A nanobody against an SH3 domain-binding glutamic acid-rich-like protein from Lingula unguis

The surface that the nanobody covered was mostly helical, with leucines and other nonpolar side chains lying among glutamates, lysines and small polar residues. It belongs to SH3 domain-binding glutamic acid-rich-like protein isoform X1 from Lingula unguis, and the sequence used may be just one domain of that protein.

The target sequence was: MVIKLYMSSLSGSTEIKKKQSKIKDLLESLKIEFEEIDISDHRNEKQKEFMRNNSKGKKEGETPIAPQLFNDDKYLGDYDAFLDATENEQIYEFFQLQSPKKDKKSEEVITNKNGDVEEEEKTDKEKEQDSTSVEDEIKSED

The starting nanobody was: DVQLVESGGGLVQPGGSLRLSCAASESIYDFLFMAWYRQGPGEQRELVAVIFNGGSAIYADSVKGRFTISRDNAKNMVYLLMSNLRPEDTAVYYCNRASSAPWGQGTQVTVSS

In silico complex, binder last:
Amino acid sequence: MVIKLYMSSLSGSTEIKKKQSKIKDLLESLKIEFEEIDISDHRNEKQKEFMRNNSKGKKEGETPIAPQLFNDDKYLGDYDAFLDATENEQIYEFFQLQSPKKDKKSEEVITNKNGDVEEEEKTDKEKEQDSTSVEDEIKSED
Amino acid sequence: DVQLVESGGGLVQPGGSLRLSCAASESIYDFLFMAWYRQGPGEQRELVAVIFNGGSAIYADSVKGRFTISRDNAKNMVYLLMSNLRPEDTAVYYCNRASSAPWGQGTQVTVSS
Repeated sequence: MVIKLYMSSLSGSTEIKKKQSKIKDLLESLKIEFEEIDISDHRNEKQKEFMRNNSKGKKEGETPIAPQLFNDDKYLGDYDAFLDATENEQIYEFFQLQSPKKDKKSEEVITNKNGDVEEEEKTDKEKEQDSTSVEDEIKSED
Repeated sequence: DVQLVESGGGLVQPGGSLRLSCAASESIYDFLFMAWYRQGPGEQRELVAVIFNGGSAIYADSVKGRFTISRDNAKNMVYLLMSNLRPEDTAVYYCNRASSAPWGQGTQVTVSS
């Protein structure tokens, strides 16, 4: 079971290069093993065709373009699907991996700024009691 | 290049708590995620927690339930609230926008009885 990132190192698009880097950065930071497959490398002609034949385009009839993500030969999605997974706390599900053991809050995502996330819904296990003044520590500057 | 300054470390007894801060020189909103890492003596740097722009978070198994990552985009700050600290949490802690980006000096956390 190997995560595969189909990418193009010679893309002229800054947008595509940024998307590829963001995926790689997250995979490396999470220590998710993956294989990079550079479809601009002529030695990967078969892999390029596999990506094109097994990925979904943005519109009917469009040729899929890098980046594309697979688990072995199973299509996972493109950058937009990946980004959606990050926004919905579904990264390990998206990659079809076992998630780390953590408590999931399946309730509506708190749209707070980062500084008060635990005080409104559940205090982080901070031992800091949720005295009403506790928010000062997070916003002690302004 | 974004400059990141970690602070808030110190010496604490097992079971204690600390809150680490990471100040960024420019907006962190444009990054896909921010993260905390740590490096213990003689060890490789390892991921502790990730926070995405939308607020969702991922934690290493070793800190799940004890640590909380958060961010304040208006102040360009990322935090790590550490509770129920253990001696194995002793390390230099770093924040970063990606493991391949330049590292700051970090902040030392020492958990010792």

Residues are numbered sequentially along each chain, not by an antibody scheme. Every structure and every change in binding described here came from computation, with nothing measured at the bench. Each candidate was built on the best design so far, the working design, and compared with it. All substitutions were in the binder.

We begin with Phe52Ser in CDR2, where the phenylalanine lay against the target's Leu26 and Thr86. Taken alone, this variant was predicted to bind far less tightly than the working design. The model could not place it reliably on the target. A small polar serine probably left uncovered the nonpolar surface that the ring had buried.

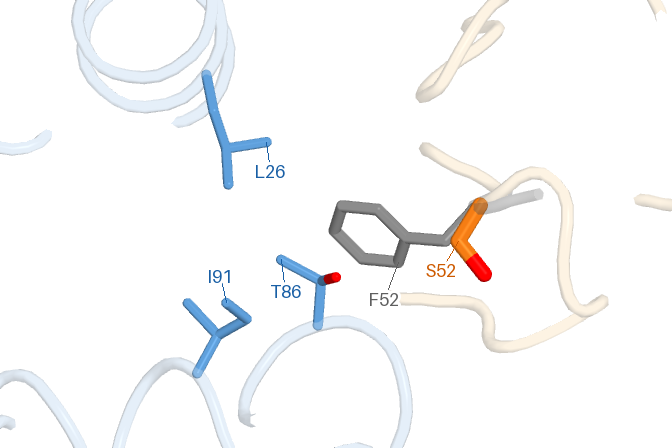
Phe52Ser laid onto the earlier pose near Leu26, Thr86 and Ile91, with the old side chain gray, the new one orange and target residues blue. Here and below, any dashes link polar atoms that lie close in one sampled model; the discussion ignores those that don't recur across predictions.

Ile58Phe, also in CDR2, replaced a side chain that touched the target's Leu30 and Ile91. The computed effect was a much looser hold. No dependable pose emerged, perhaps because a rigid ring was too bulky for the space beside those two residues.

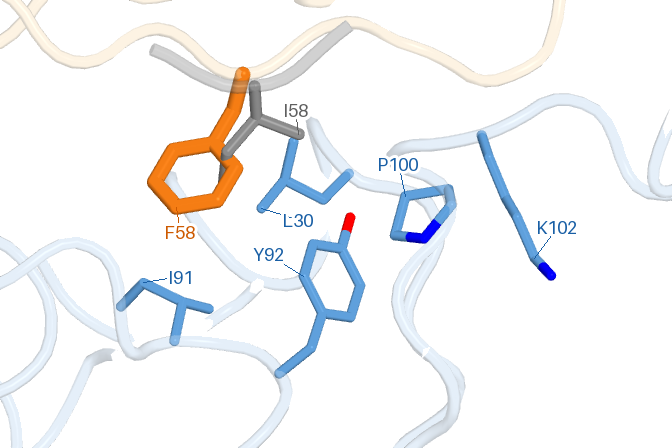
Ile58Phe with the target's Leu30, Ile91 and Tyr92.

Phe52Ile returned to the ring that rested on the target's Leu26 and Thr86. The model suggested that it left affinity far lower than before. Again the complex was uncertain. Since isoleucine is nonpolar too, the site seemed to need the reach or flat face of phenylalanine as well as its greasiness.

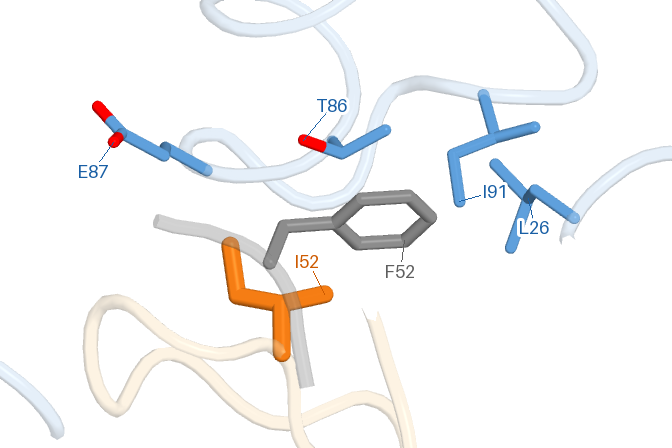
Phe52Ile with the target's Leu26, Thr86, Glu87 and Ile91.

Ser56Arg altered a CDR2 serine that hydrogen-bonded to the backbone of the target's Thr86 and touched Glu89. This candidate was expected to bind much more weakly than the working design. It had no trustworthy pose. A positive charge might look attractive near glutamates, but arginine was possibly too long for a spot so close to the target's backbone.

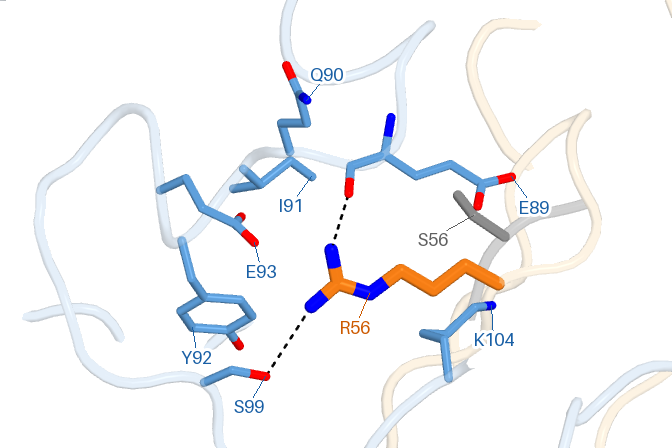
Ser56Arg with target residues including Glu89, Gln90, Ile91 and Glu93.

Ser56Val changed that same serine, with its bond to the target's Thr86 and contact with Glu89. The modelled hold was neither appreciably tighter nor looser. In a shifted pose, valine leaned on the target's Glu87 and Glu89, while the binder's Lys64 lost contact with the target's Lys102. New packing may have offset the missing hydrogen bond. Serine stayed.

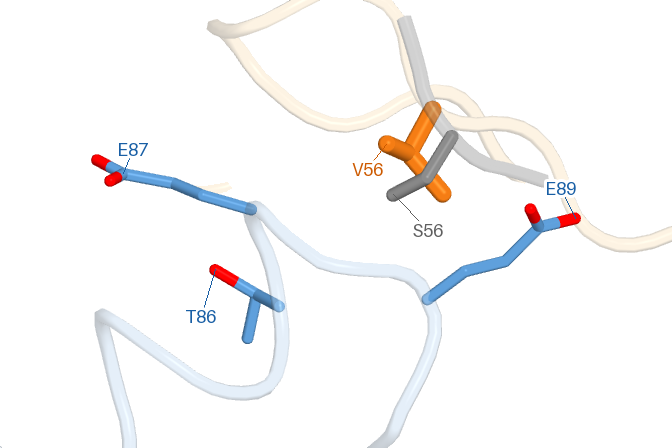
Ser56Val with the target's Thr86, Glu87 and Glu89.

Gly54His added a side chain at a CDR2 position that had no consistent contact with the target. The model put affinity higher than before. The nanobody took a different pose, with histidine hydrogen-bonding to the target's Thr86 and packing against Thr86 and Glu87. A ring that can both pack and bond plausibly suited this polar stretch. This candidate became the working design.

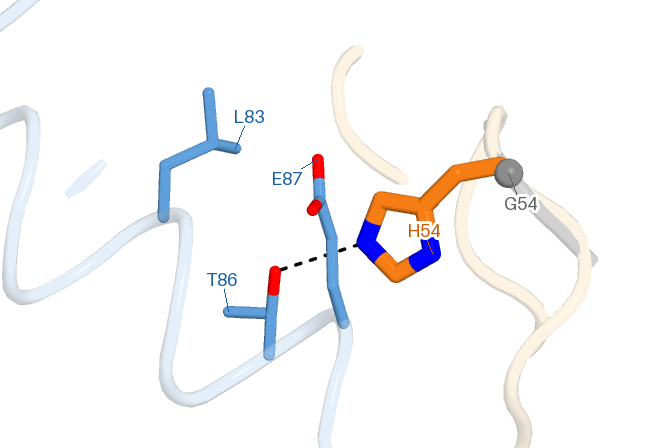
Gly54His with the target's Leu83, Thr86 and Glu87, the old binder laid onto the new pose.

Phe33Tyr added a hydroxyl to a CDR1 ring that sat against the target's Asp25, Leu26 and Ser29. On its own, the substitution was predicted to make binding far weaker. The model found no convincing arrangement for the pair, which hinted that the fit was too snug for an extra polar group.

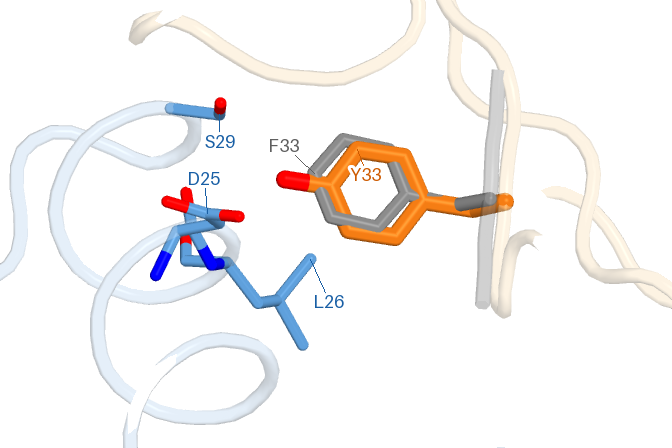
Phe33Tyr laid onto the earlier pose beside the target's Asp25, Leu26 and Ser29.

Ser99Leu came in CDR3, where the serine's backbone hydrogen-bonded to the target's Ser29. The computed grip was about the same. The pose was different, and leucine touched the target's Glu28 and Ser29 without that bond. One kind of contact may simply have been traded for another, and the substitution was not kept.

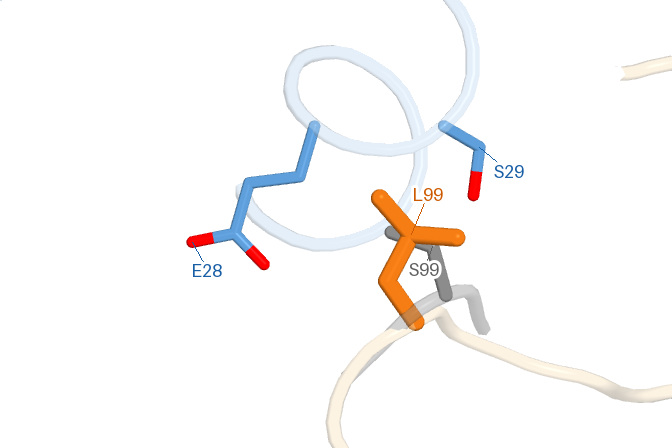
Ser99Leu with the target's Glu28 and Ser29, the old binder laid onto the new pose.

The next candidate combined Asp30Tyr, Leu32Ile and Ser99Gly. In CDR1, Asp30 had only grazed the target's Lys22, and Leu32 had packed against Lys22 and Phe82; the binder's Ser99 had its backbone bond to the target's Ser29. Together they left predicted affinity far lower. No reliable pose was found. Added bulk, altered branching or a more flexible loop could each have mattered, and their effects could not be separated.

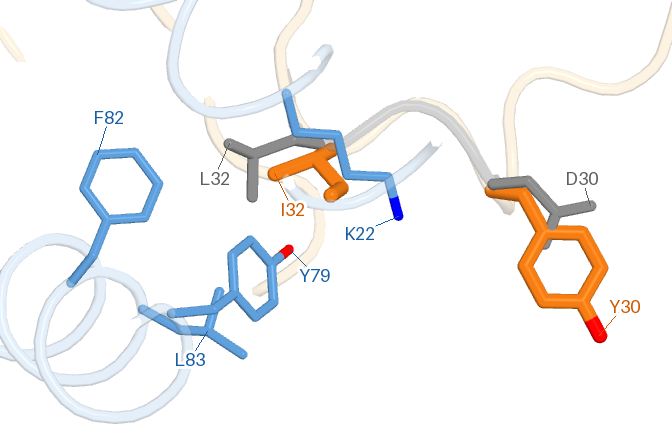
Leu32Ile and Asp30Tyr laid onto the earlier pose near the target's Lys22, Tyr79, Phe82 and Leu83.

Phe33Leu exchanged the ring lying on the target's Asp25, Leu26 and Ser29 for an aliphatic side chain. This variant was expected to bind far less tightly than the working design. Its position on the target was left unresolved. Leucine presumably could not reproduce the broad, flat contact of the ring.

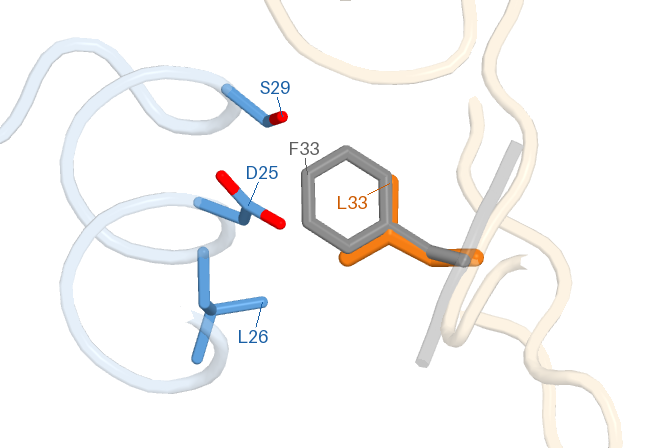
Phe33Leu with the target's Asp25, Leu26 and Ser29.

Ser56Ile replaced a serine that by now bonded to the backbone of the target's Glu87 and touched Glu89. The predicted hold was much looser. In a different pose, isoleucine packed on Glu87 and Glu89 with no hydrogen bond. Valine had touched the same residues at no apparent cost, so the contacts did not explain this result. The larger size, or the presence of the binder's His54, may have counted.

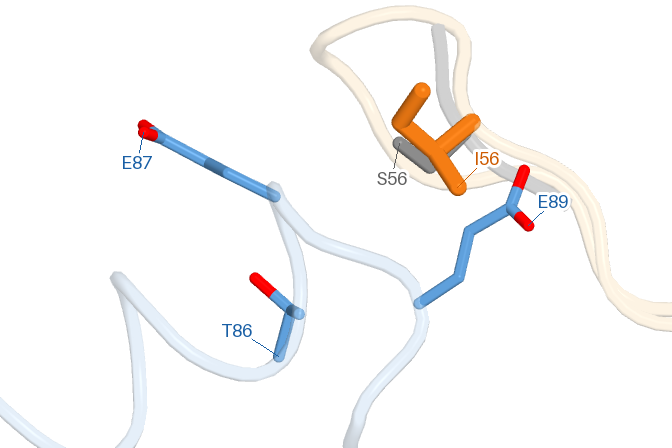
Ser56Ile with the target's Thr86, Glu87 and Glu89.

Leu32Phe enlarged the CDR1 side chain that met the target's Lys22 and Phe82. The model suggested that affinity rose. With a shift in pose, phenylalanine kept both contacts and also reached the target's Leu83 and Thr86. It probably covered more of this largely nonpolar patch than leucine could. The working design now carried Phe32 and His54.

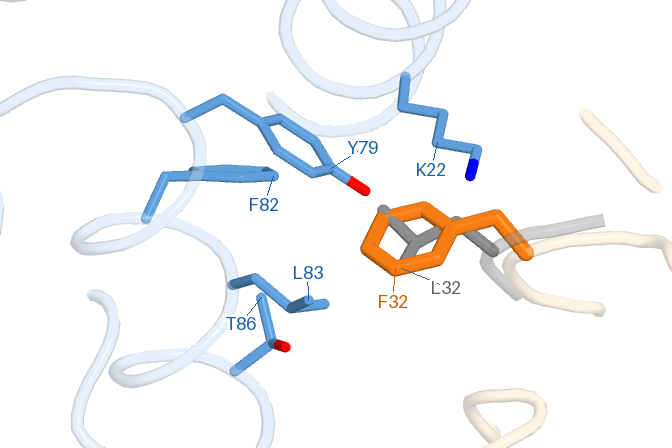
Leu32Phe with the target's Lys22, Tyr79, Phe82, Leu83 and Thr86.

His54Glu put an acid in place of the histidine that bonded to the target's Thr86 and packed on Thr86 and Glu87. This candidate was predicted to bind less tightly. The pose shifted, and glutamate lost Thr86 while sitting close to the like charge of Glu87. The binder's Ser56 also moved its backbone partner from Glu87 to Thr86. Repulsion and the lost histidine bond were the likely costs.

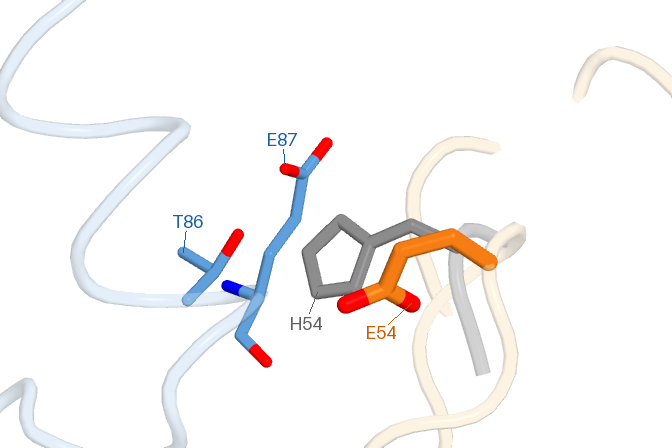
His54Glu with the target's Thr86 and Glu87, the old binder laid onto the new pose.

Phe32Tyr added a hydroxyl to the ring touching the target's Lys22, Phe82, Leu83 and Thr86. The modelled effect was a far looser hold. In a shifted pose, tyrosine kept the first three contacts and even hydrogen-bonded to Thr86, so the contacts gave no obvious explanation. Perhaps burying the hydroxyl cost more than its bond returned.

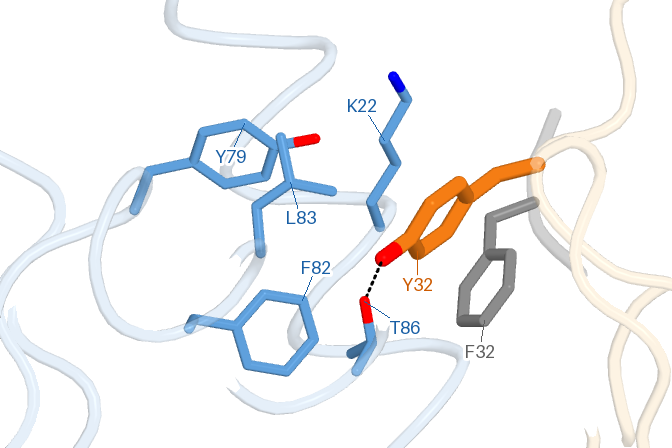
Phe32Tyr with the target's Lys22, Tyr79, Phe82, Leu83 and Thr86.

Ile58Ala shortened a side chain that at this stage rested only on the target's Leu30. The calculation left affinity lower than before. Alanine made no lasting contact. As the pose shifted, the binder's Phe52 gained the target's Ile91, and its Ser56 lost Glu89. With phenylalanine apparently too large here and alanine too small, a medium size seemed to fit.

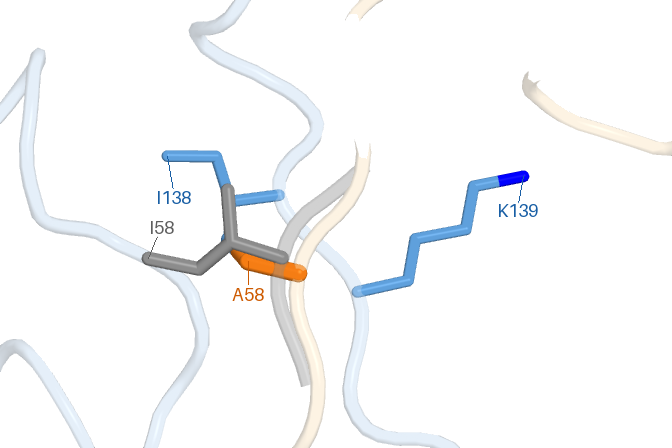
Ile58Ala with the target's Ile138 and Lys139, the old binder laid onto the new pose.

Another candidate combined Ala57Thr, Ile58Leu and Ser99Ala. The binder's Ala57 had just brushed the target's Glu89, Ile58 had touched Leu30, and Ser99 had bonded through its backbone to Ser29. As a set, they were predicted to bind more tightly than the working design. The pose shifted, with the binder's Leu58 reaching both Leu30 and Ile91, and its Phe52 also gaining Ile91. Thr57 remained marginal, and Ala99 kept the backbone bond. Fuller packing around the target's Ile91 may have helped, though no single substitution could be credited. All three were carried forward.

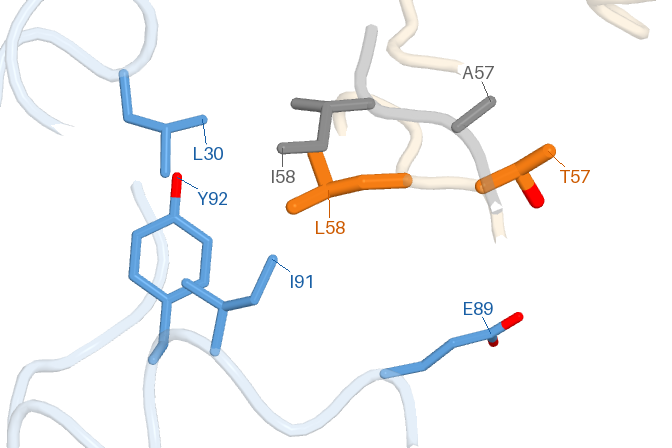
Ile58Leu and Ala57Thr with the target's Leu30, Glu89, Ile91 and Tyr92.

Phe33Gly removed the side chain that covered the target's Asp25, Leu26 and Ser29. The computed hold was far looser. The model could not settle on a pose, likely because glycine left a hole in the interface. Like tyrosine and leucine, it appeared unable to stand in for this ring.

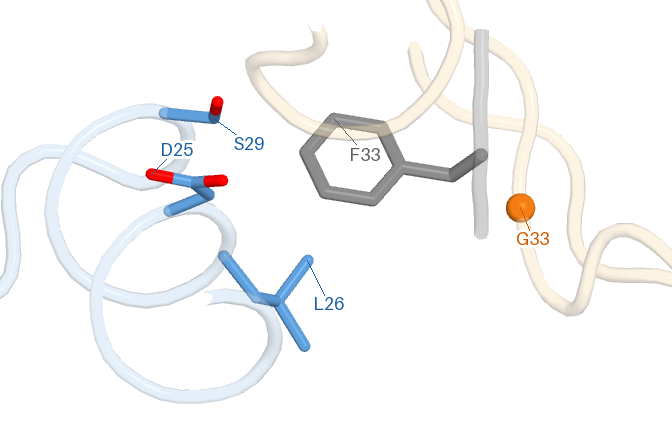
Phe33Gly with the target's Asp25, Leu26 and Ser29.

Ser56Asn changed a serine that now both touched the target's Glu87 and bonded to its backbone. The model suggested lower affinity than before. In a shifted pose, asparagine still touched Glu87 and bonded to the backbones of both Thr86 and Glu87. The extra bond made this hard to explain from contacts, although size may again have mattered. Serine was retained.

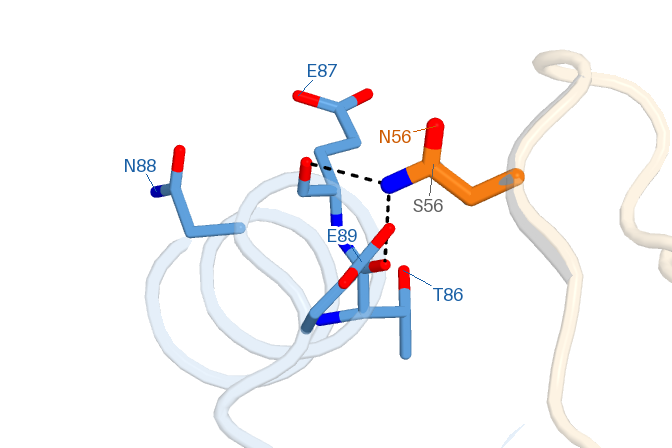
Ser56Asn with the target's Thr86, Glu87, Asn88 and Glu89, the old binder laid onto the new pose.

The best design overall carried Leu32Phe, Gly54His, Ala57Thr, Ile58Leu and Ser99Ala. It was predicted to bind far better than the starting nanobody, and its interface was modelled with confidence.

Its sequence was: DVQLVESGGGLVQPGGSLRLSCAASESIYDFFFMAWYRQGPGEQRELVAVIFNHGSTLYADSVKGRFTISRDNAKNMVYLLMSNLRPEDTAVYYCNRAASAPWGQGTQVTVSS

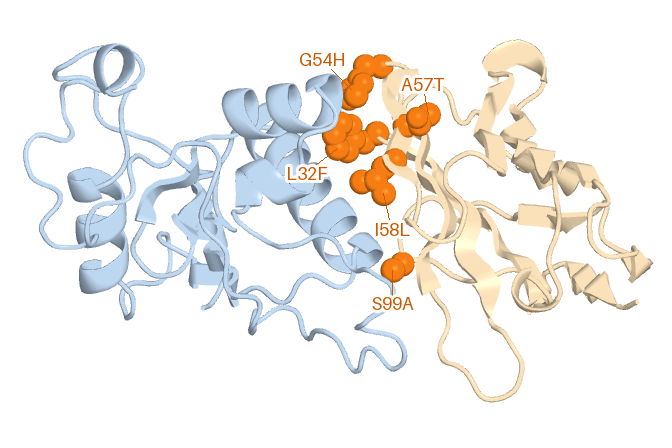
The whole final complex, with the target pale blue, the binder pale orange and the side chains that differ from the start shown as orange spheres.

So what did this target want from a binder? The predictions favored three phenylalanines: Phe32 against the target's Lys22, Phe82 and Leu83, Phe33 against Asp25, Leu26 and Ser29, and Phe52 against Leu26, Thr86 and Ile91. Beside them, they favored a medium aliphatic side chain at binder position 58 to cover the target's Leu30 and Ile91. Along the polar stretch, they favored histidine at 54, bonding to the target's Thr86, and a small residue at 56, where serine reached the target's backbone. The binder's Tyr37 and the backbone at position 99 supplied hydrogen bonds to the target's Ser29.

The predictions argued against smaller side chains at binder positions 33 and 52, tyrosine at 32 or 33, an acid at 54, anything larger than valine at 56, and either phenylalanine or alanine at 58. Throughout, a close match of size and shape seemed a better guide to modelled binding than an extra hydrogen bond.